# Antibody Fv design against a Flavobacterium outer membrane protein with a beta-barrel domain

Target sequence: MKKIILTALAVCAFGFTNAQSHQKGDMQVNIMGGLLMGSATSQGDAAGSPKEKFSATGAQFGANFQYGLAESFSAGIGLEVGTAILSPKDNTYNSTSTDISTFKFNVSGRYYFLNKEKFNIYAGPSIGYTSGKDTSSAVLGSISSTTKYSGLNFGVNAGCNYFFNDHVGIIVNLGYEGNGLKSTTSEAGYPDETGKSAVSGVKVMGGLALKF

Starting Fv, with heavy chain (HC) and light chain (LC) each numbered sequentially: VH: EVKLHQSGAELVNPGASVKISCKAPGYDIRGDYIEWVKQRPGHGLEWIGEIRPRSGNTNYNEKFKDKATFTADTSSNTAYMQLSSLTSDDSAVYYCAKEGFVYWGQGTTVTVSS VL: DIELTQSPSSMYASLGERVTITCKASQDVDDLLNWFQQKPGKSPKTLIYHADKLLDGVPSRFSGSGSGQDYSLIISSLEFEDMGIYYCLQQDKYPRTFGGGTKLELK

Co-folded model of the target and the binder:
């Protein structure tokens, strides 16, 4: 009986020392794709400009690097490329959508609520920078013009990792992302036009987790 | 202050169509909504609808959806409203305005003979 | 449709008097309410946009206030050229709608 109890305690002790998929000093590269669904508003800077309202959908692909700062924490950086499609939300007839190519940079933190041998569950914030571009030369007979977007993004994220072995796993991330953007529309022979846009929504990302 | 310039007064028969122009000398209309408004005694001011020339986006008041058609020619910096199947109820002063109603045209009087 | 109810429908006021015209919306219009003036035989002239923003070139005696459903146009000291009809307009919801007007006349 004593040998069985001591063996069980030893297994539990060794299990606890090796029962975490996230550890201090871990380096994890995530390659993810996903969708953003939400809403947007846009308002020009000119006097009297109305606030225009949109539904927003987007597809994103990117990479994220996380470094384990502590047993329950990591911090990281991420890059994403993708699209955002802004569709008029109100009862408008014969209206067209706006397509925006996006590039995003972020820094993020993750707190690991559950941290088991093969899987973990985390949550944390992110903040970063969004850059975007729309060219209306392909939209409804507009003469070649370019609208550029830039500004801060922020998010609240939760997700999980499941590891097949010590190095390879899958990741799913669910979040809410907000983007506060300035817009500048440029066209040859004309002064620039400026405005503001806000794009926010639910973001679902999934992909490959690579731990080193 | 730059004003929008509208085409001149129209006297037309019932059942005909009329096309009103709205030009913005010195202003670029491509990025703004151009608004169309009807004014007659006893009925106040009524919003007909709007067009954004750069995108071609339009919004129509449901009351005018089968009456009015908006177009724009960005190369001439001109917006147009066509009114079809005219009746005496269409006799009014019609205004164009830039988005936000900051700049107004001088108005175009349409008179449908009885 | 959003109904805009202006009060009063008409009024007489003396030169130098403070004049207040109100506009009540049937729903919240998110401060997207404009004021304009129209004189007989003339096109409209915008005074205030987005509830309280004075358009450049409009005399400083004009001001706007309010939020939500209740908005006011104020003329701090009435001048002779201020005679005419004043309208409110909302541009938050479709269709865009106008108030019935307030006719301002000198005593």
């Amino acid at each position: 009986m004593k040998k069985i109890i001591l063996t069980a305690l030893a297994v539990c002790a060794f299990g606890f020392t090796n029962a975490q998929s996230h550890q201090k000093g871990d380096m994890q590269v995530n390659i993810m794709g996903g969708l953003l669904m939400g809403s947007a508003t846009s308002q020009g800077d000119a006097a009297g400009s109305p606030k225009e309202k949109f539904s927003a959908t987007g597809a994103q692909f990117g990479a994220n690097f996380q470094y384990g700062l502590a047993e329950s924490f990591s911090a990281g950086i991420g890059l994403e490329v993708g699209t955002a499609i802004l569709s008029p939300k109100d009862n408008t007839y014969n209206s067209t959508s706006t397509d925006i190519s996006t590039f995003k940079f972020n820094v993020s933190g993750r707190y690991y609520f559950l941290n088991k041998e093969k899987f973990n569950i985390y949550a944390g914030p992110s903040i970063g920078y969004t850059s975007g571009k729309d060219t209306s030369s392909a939209v409804l007979g507009s003469i070649s013009s370019t609208t550029k977007y830039s500004g801060l993004n922020f998010g609240v994220n939760a997700g999980c990792n499941y590891f097949f072995n010590d190095h390879v796993g899958i990741i799913v991330n669910l979040g809410y992302e907000g983007n506060g953007l300035k817009s500048t529309t440029s066209e040859a022979g004309y002064p620039d036009e400026t405005g503001k846009s806000a794009v926010s929504g639910v973001k679902v990302m999934g992909g490959l987790a690579l731990k080193f | 202050e730059v004003k929008l310039h509208q085409s001149g007064a129209e006297l037309v028969n019932p059942g005909a169509s009329v096309k009103i122009s709205c030009k913005a000398p010195g202003y670029d209309i491509r990025g703004d909504y151009i608004e169309w408004v009807k004014q007659r005694p006893g009925h106040g001011l009524e919003w007909i609808g709007e067009i954004r020339p750069r995108s071609g986006n339009t919004n129509y008041n449901e009351k005018f959806k089968d009456k009015a058609t908006f177009t724009a020619d960005t190369s001439s910096n001109t917006a147009y409203m066509q009114l079809s199947s005219l009746t005496s109820d269409d006799s009014a002063v019609y205004y164009c305005a830039k988005e936000g109603f900051v700049y107004w045209g001088q108005g175009t009087t349409v008179t449908v003979s009885s | 449709d959003i109904e805009l109810t202006q009060s009063p429908s008409s009024m007489y006021a003396s030169l130098g008097e403070r004049v207040t015209i109100t506009c009540k919306a049937s729903q919240d219009v998110d401060d997207l309410l404009n004021w304009f003036q129209q004189k007989p035989g003339k096109s409209p002239k915008t005074l205030i946009y987005h509830a309280d923003k004075l358009l450049d070139g409009v005399p400083s005696r004009f001001s706007g206030s309010g939020s939500g459903q209740d908005y006011s146009l104020i003329i701090s000291s009435l001048e002779f050229e201020d005679m005419g009809i004043y309208y409110c307009l909302q541009q938050d919801k479709y269709p865009r709608t106008f108030g019935g007007g307030t006719k301002l006349e000198l005593k």

All structures and binding outcomes here are computed predictions, and none comes from an assay.

## HC R54N

What happens when asparagine replaces this CDR-H2 arginine?

Result: The variant is a poorer predicted binder than the reference, the best design so far, which here is the starting Fv. HC R54 forms salt bridges with target E187 and E193. The shorter, neutral asparagine loses them and only grazes target A138, S142 and S145. This acidic patch appears to favor a long, positive side chain, and R54 stays.

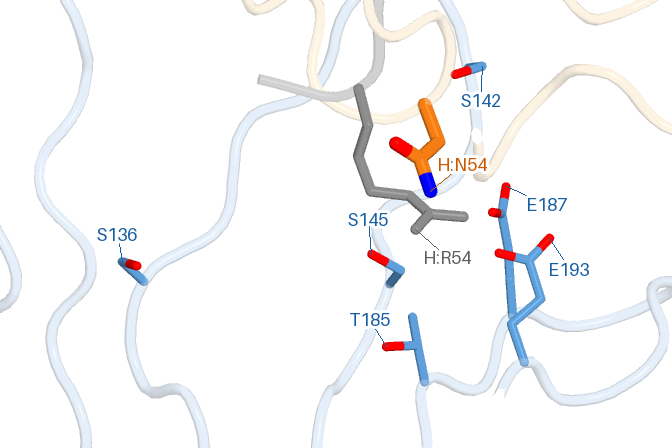
HC R54N near target S142, S145, E187 and E193, with the old side chain in gray, the new one in orange and target residues in blue. Each close-up shows one of several predicted models, with close polar atoms joined by dashes; a bond that most other predictions lack is treated as absent in the text.

## HC T58G

How does removing this CDR-H2 side chain affect the design?

Result: Predicted binding is about the same. HC T58 makes a backbone-to-backbone hydrogen bond with target Y93, whereas glycine is left with only a faint contact there. Neither the threonine side chain nor that particular bond seems essential in this setting. The reference keeps T58.

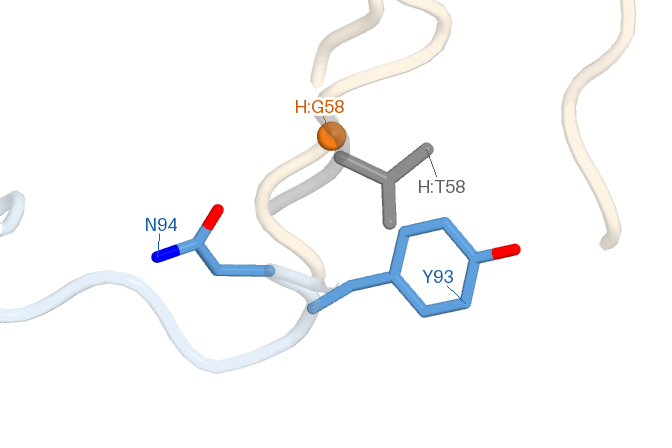
HC T58G with target Y93 and N94.

## HC S55N

What follows from exchanging a CDR-H2 serine for a larger polar residue?

Result: This variant is predicted to bind more tightly. HC S55 has no lasting contact with the target, and asparagine merely brushes target L140, too little to explain the gain. Elsewhere, HC Y60 now packs against target Y93 and LC Q91 against target P50, so the benefit may be indirect, through how the Fv settles. The variant becomes the reference.

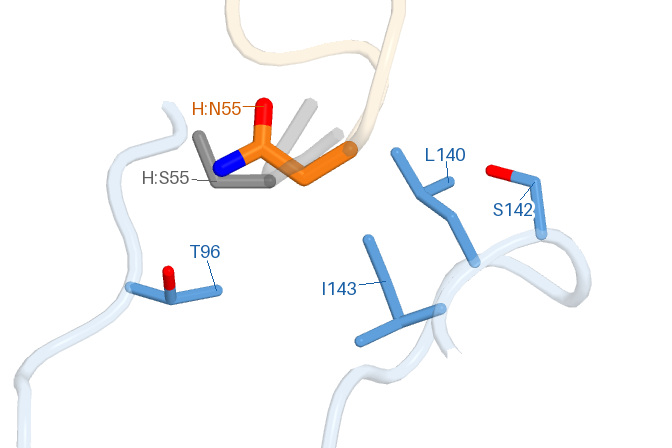
HC S55N with target T96, L140, S142 and I143.

## LC L32E

How does glutamate compare with leucine at this CDR-L1 position?

Result: Glutamate gives a better predicted binder. LC L32 rests against target K51. Glutamate keeps that contact, extends it to target P50 and hydrogen-bonds to the K51 backbone. A likely reason for the gain is that it combines a short nonpolar stem with a polar tip, while leucine's side chain can only pack.

Other contacts adjust too. HC R30 gains a hydrogen bond to target Y190, HC V102 packs against target A47, and the acidic HC D28 no longer lies close to target E193. The packing of HC Y60 on target Y93 and of LC Y94 on target D90 is lost. L32E joins S55N in the reference.

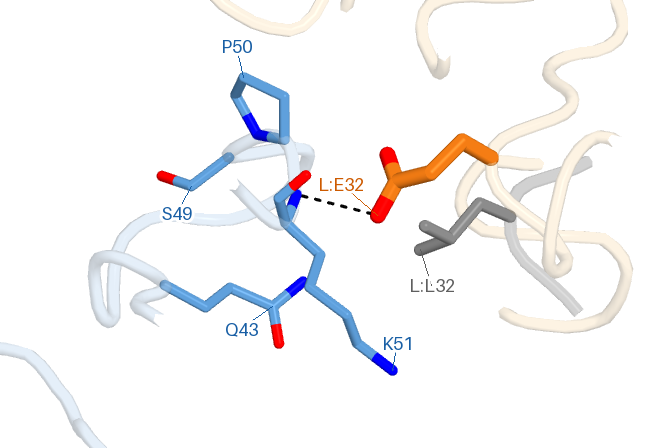
LC L32E with target Q43, S49, P50 and K51.

## HC D28T/Y33F/N57D/V102I

What do these changes, spread over all the HC CDRs, do together?

Result: The combination is predicted to bind more tightly. In CDR-H2, HC N57 only skims target T96, but aspartate packs against target S95 and T96 and hydrogen-bonds to T96, including its backbone. A carboxylate is a good acceptor for a loop offering hydroxyl and backbone NH groups. In CDR-H3, V102I extends packing from target A47 to G48.

In CDR-H1, D28T gives up packing on target Y190, and Y33F loses a marginal contact with target N94. Elsewhere, the HC T58 backbone pairs with that of target N94, and HC Y60 and LC Y94 regain their packing, while LC E32 stops packing on target K51. D57 is a plausible contributor, but no change can take the credit alone. All four enter the reference.

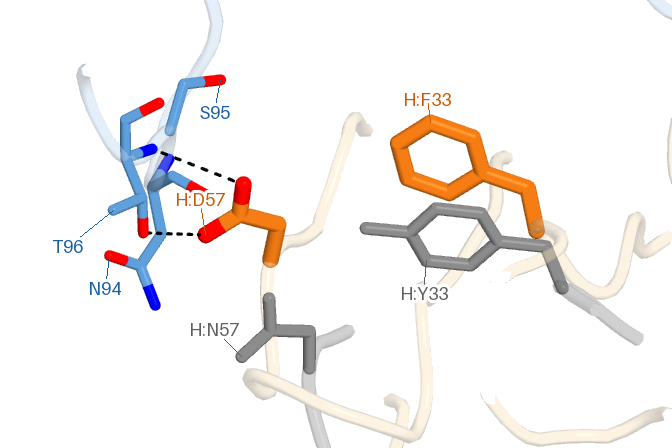
HC N57D and Y33F with target N94, S95 and T96.

## LC Y49D

What is the effect of aspartate in place of this framework tyrosine?

Result: Predicted binding is weaker. LC Y49 lies against target A47 and G48, while aspartate scarcely reaches G48. These small residues present a surface that probably suits a broad ring better than a short, charged group. The salt bridge from LC D30 to target K51 also disappears, and new packing on target Y93 by HC N59 and LC Y94 does not make up the loss. Y49 is retained.

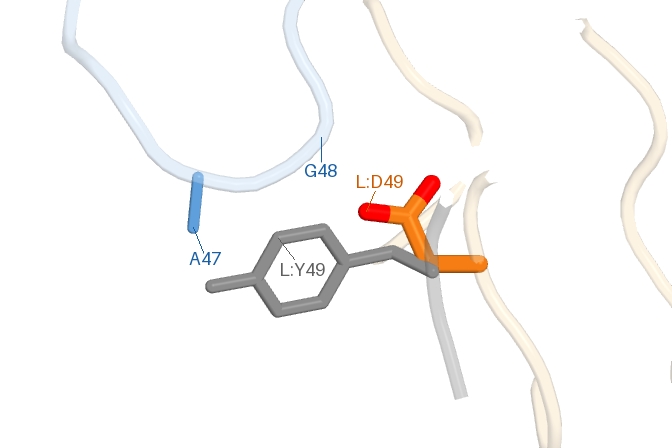
LC Y49D with target A47 and G48.

## HC Y27F

What happens when this CDR-H1 tyrosine loses its hydroxyl?

Result: The variant is level with the reference in predicted binding. Neither ring makes a persistent contact with the target, so the hydroxyl has no evident interface role to lose. The reference keeps Y27.

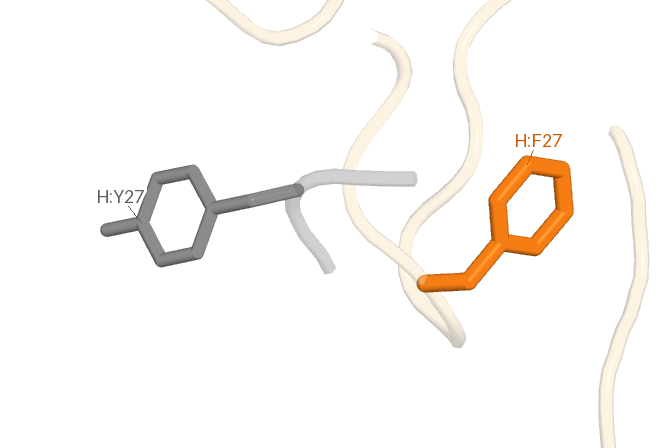
HC Y27F, with the old binder laid onto the new pose and no target residue close enough to draw.

## HC Y27E/R52I/T58I and LC D30L

How does the design respond to changes across CDR-H1, CDR-H2 and CDR-L1?

Result: It becomes a poorer predicted binder. HC R52I removes the salt bridge to target E52, and LC D30L removes the one to target K51. Neither hydrophobic replacement finds a steady contact. HC I58 makes backbone hydrogen bonds with target Y93 and N94, and HC position 27 remains out of contact.

HC F33 gains packing on target P50 and E52, while HC E99 and LC E32 lose theirs on P50. The missing charge pairs are a reasonable explanation, although this variant cannot separate their effects from the rest. None of the changes is kept.

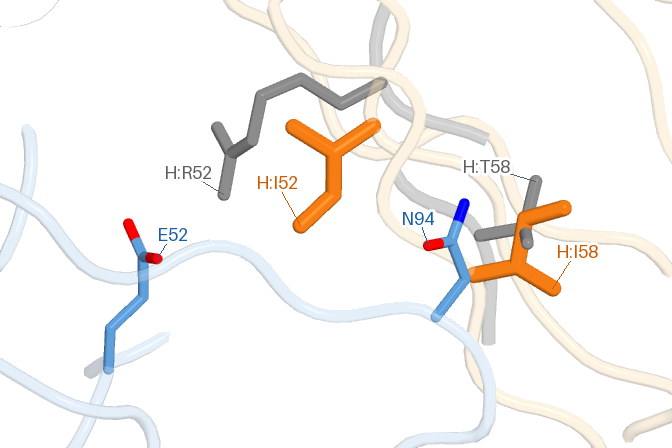
HC T58I and R52I with target E52 and N94.

## HC R52G/G56H/D57N/I102S

What comes of altering three CDR-H2 residues along with one in CDR-H3?

Result: The variant is predicted to bind more weakly. HC R52G loses the salt bridge to target E52, and G56H loses a light touch on target N94. D57N keeps a hydrogen bond to target T96 but gives up the bond to its backbone and the packing on S95 and T96. I102S trades packing on target A47 and G48 for a hydrogen bond to the A47 backbone.

The pose also shifts. HC R54 parts from target E193, while HC N59 picks up contacts with target Y93 and N94. With so much moving, the decline cannot be assigned to one change. The reference stands.

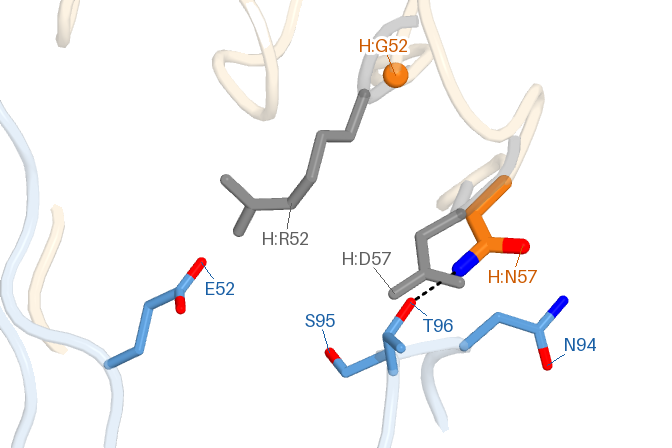
HC D57N and R52G with target E52, N94, S95 and T96.

## HC G100R

What does arginine do in place of this CDR-H3 glycine?

Result: This is a far poorer predicted binder. HC G100 sits in light contact with target G48 and P50. With arginine, no reliable bound arrangement emerges, so its contacts cannot be interpreted. One possibility is that a large side chain has too little room beside this target loop. G100 stays.

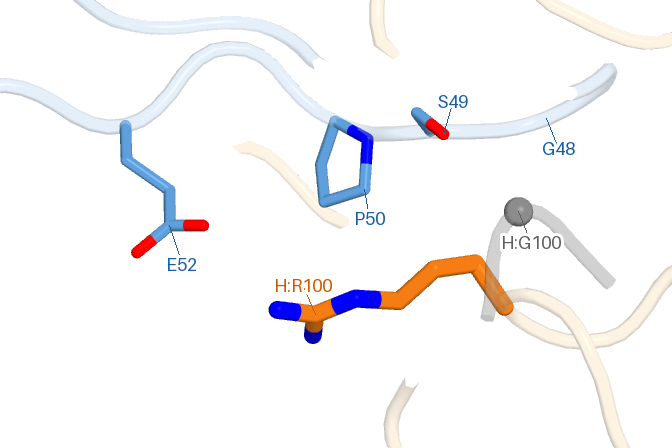
HC G100R with target G48, S49, P50 and E52.

## HC R52V

How does valine at this CDR-H2 position fare as a single change?

Result: The variant is predicted to bind much more weakly. Valine has neither the reach nor the charge to replace the salt bridge from HC R52 to target E52. Nearby, HC D57 loses its hydrogen bonds to target T96 and its packing on S95, which suggests that R52 also helps hold CDR-H2 in position. Added packing by HC F33 on target P50 and LC E32 on target K51 does not compensate. R52 remains in the reference.

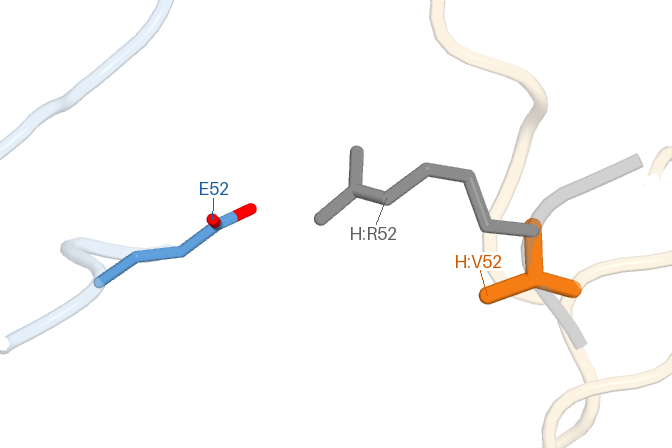
HC R52V with target E52.

## LC K93I

What follows when this CDR-L3 lysine becomes isoleucine?

Result: Predicted binding is essentially unchanged. LC K93 lies near target K53, another positive residue. Isoleucine removes that pairing but makes no stable contact of its own, and LC Y94 stops packing on target D90. The repulsion may be mild, or its relief may be offset by the lost packing. The reference keeps K93.

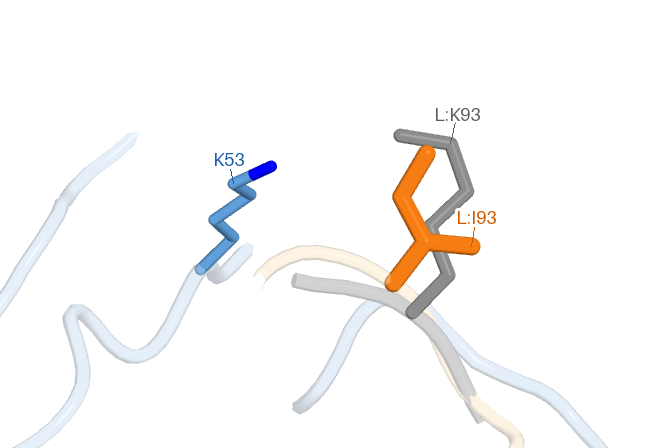
LC K93I with target K53.

## HC R52N

How does a neutral, polar residue compare with arginine here?

Result: Asparagine makes a poorer predicted binder. It has no steady target contact, and the salt bridge to target E52 is again lost. The pose shifts, bringing HC I29 against target T185, S186 and E187, while the salt bridges from HC R30 to target E187 and HC R54 to target E193 break.

Valine and asparagine each lower predicted binding on their own, consistent with the combinations containing isoleucine or glycine here. The position seems to need arginine's length and positive charge, and R52 is kept.

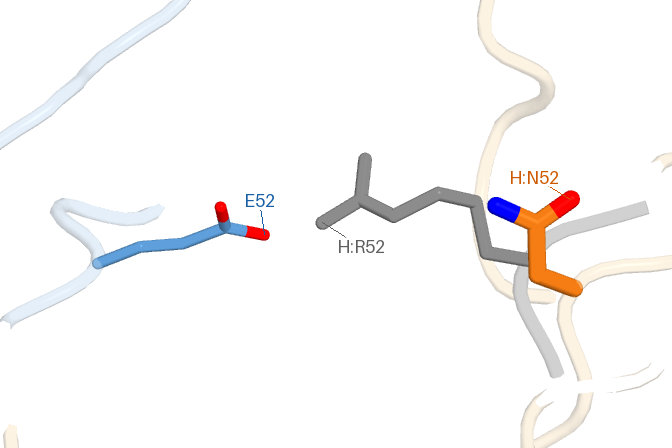
HC R52N with target E52.

## HC G100I

What is the effect of a branched, nonpolar residue at this CDR-H3 position?

Result: The variant is predicted to bind more weakly. Isoleucine packs against target P50, which glycine only grazes, but neighboring HC E99 loses its own packing on P50. E99 also moves away from the like-charged target E52, and HC T58 gains a hydrogen bond to target N94, without a net benefit. Together with G100R, this suggests that the loop needs glycine's small size or backbone freedom. The reference keeps G100.

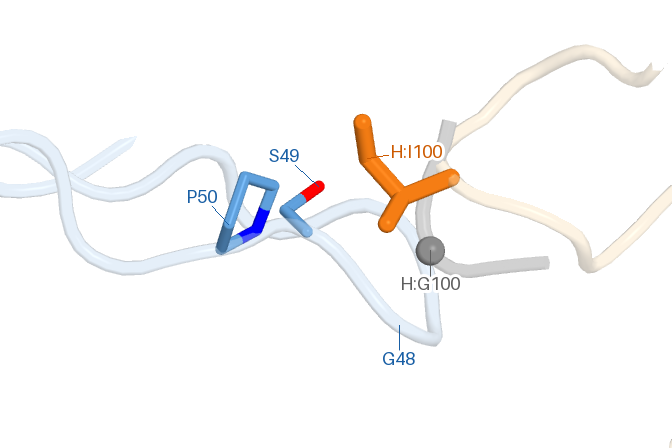
HC G100I with target G48, S49 and P50.

## HC I102V

What happens when this CDR-H3 residue returns to its starting identity?

Result: Predicted binding stays about the same. HC I102 packs against target A47 and G48, and valine, one carbon smaller, touches them only lightly. The extra packing appears to matter little, so the earlier gain from D28T/Y33F/N57D/V102I probably owes more to the other changes. I102 is retained.

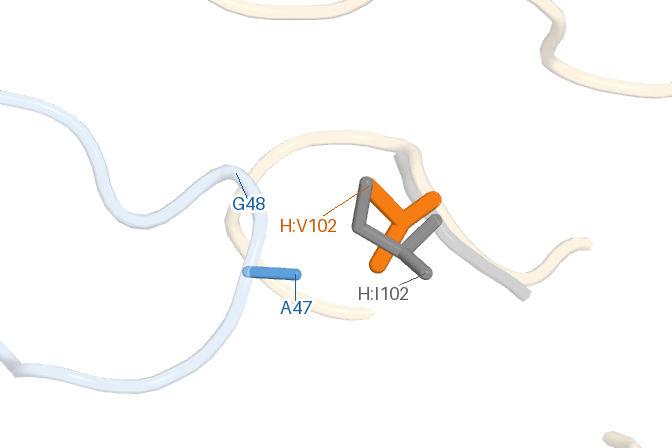
HC I102V with target A47 and G48.

## The final design

The best design overall carries HC D28T/Y33F/S55N/N57D/V102I and LC L32E. It is a far better predicted binder than the starting Fv, though confidence in its modelled interface is only moderate.

Final sequence: VH: EVKLHQSGAELVNPGASVKISCKAPGYTIRGDFIEWVKQRPGHGLEWIGEIRPRNGDTNYNEKFKDKATFTADTSSNTAYMQLSSLTSDDSAVYYCAKEGFIYWGQGTTVTVSS VL: DIELTQSPSSMYASLGERVTITCKASQDVDDELNWFQQKPGKSPKTLIYHADKLLDGVPSRFSGSGSGQDYSLIISSLEFEDMGIYYCLQQDKYPRTFGGGTKLELK

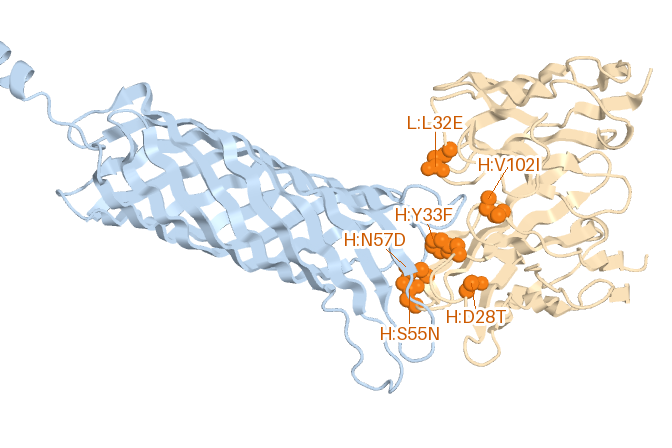
The whole final complex, with the target in pale blue, the binder in pale orange and side chains that differ from the start as orange spheres.

## What this target wants from a binder

The predictions favor long, positive side chains facing the target's glutamates. HC R52 pairs with target E52, and HC R54 with target E187 and E193, and single changes support both. HC R30 also engages target E187 and Y190, though it is never varied. Opposite target K51 and K53, the model places acidic partners, LC D30 and D92, neither tested alone.

Along the target loop from A47 to K51, the predictions favor a close fit: an aromatic ring at LC 49, glycine at HC 100, and glutamate at LC 32 to pack on P50 and bond to the K51 backbone. LC H50 and Q91 add backbone hydrogen bonds to this loop, and either valine or isoleucine serves at HC 102.

At the target loop from Y93 to T96, the favored design uses the HC T58 backbone, the HC Y60 ring and a short hydrogen-bond acceptor, HC D57, whose benefit is seen only in combination. Asparagine is preferred to serine at HC 55, perhaps indirectly.

HC Y27F, HC T58G and LC K93I make little predicted difference. The changes to avoid are short, neutral residues at HC 52 or 54, a small acid at LC 49 and bulk at HC 100, even when they bring new contacts.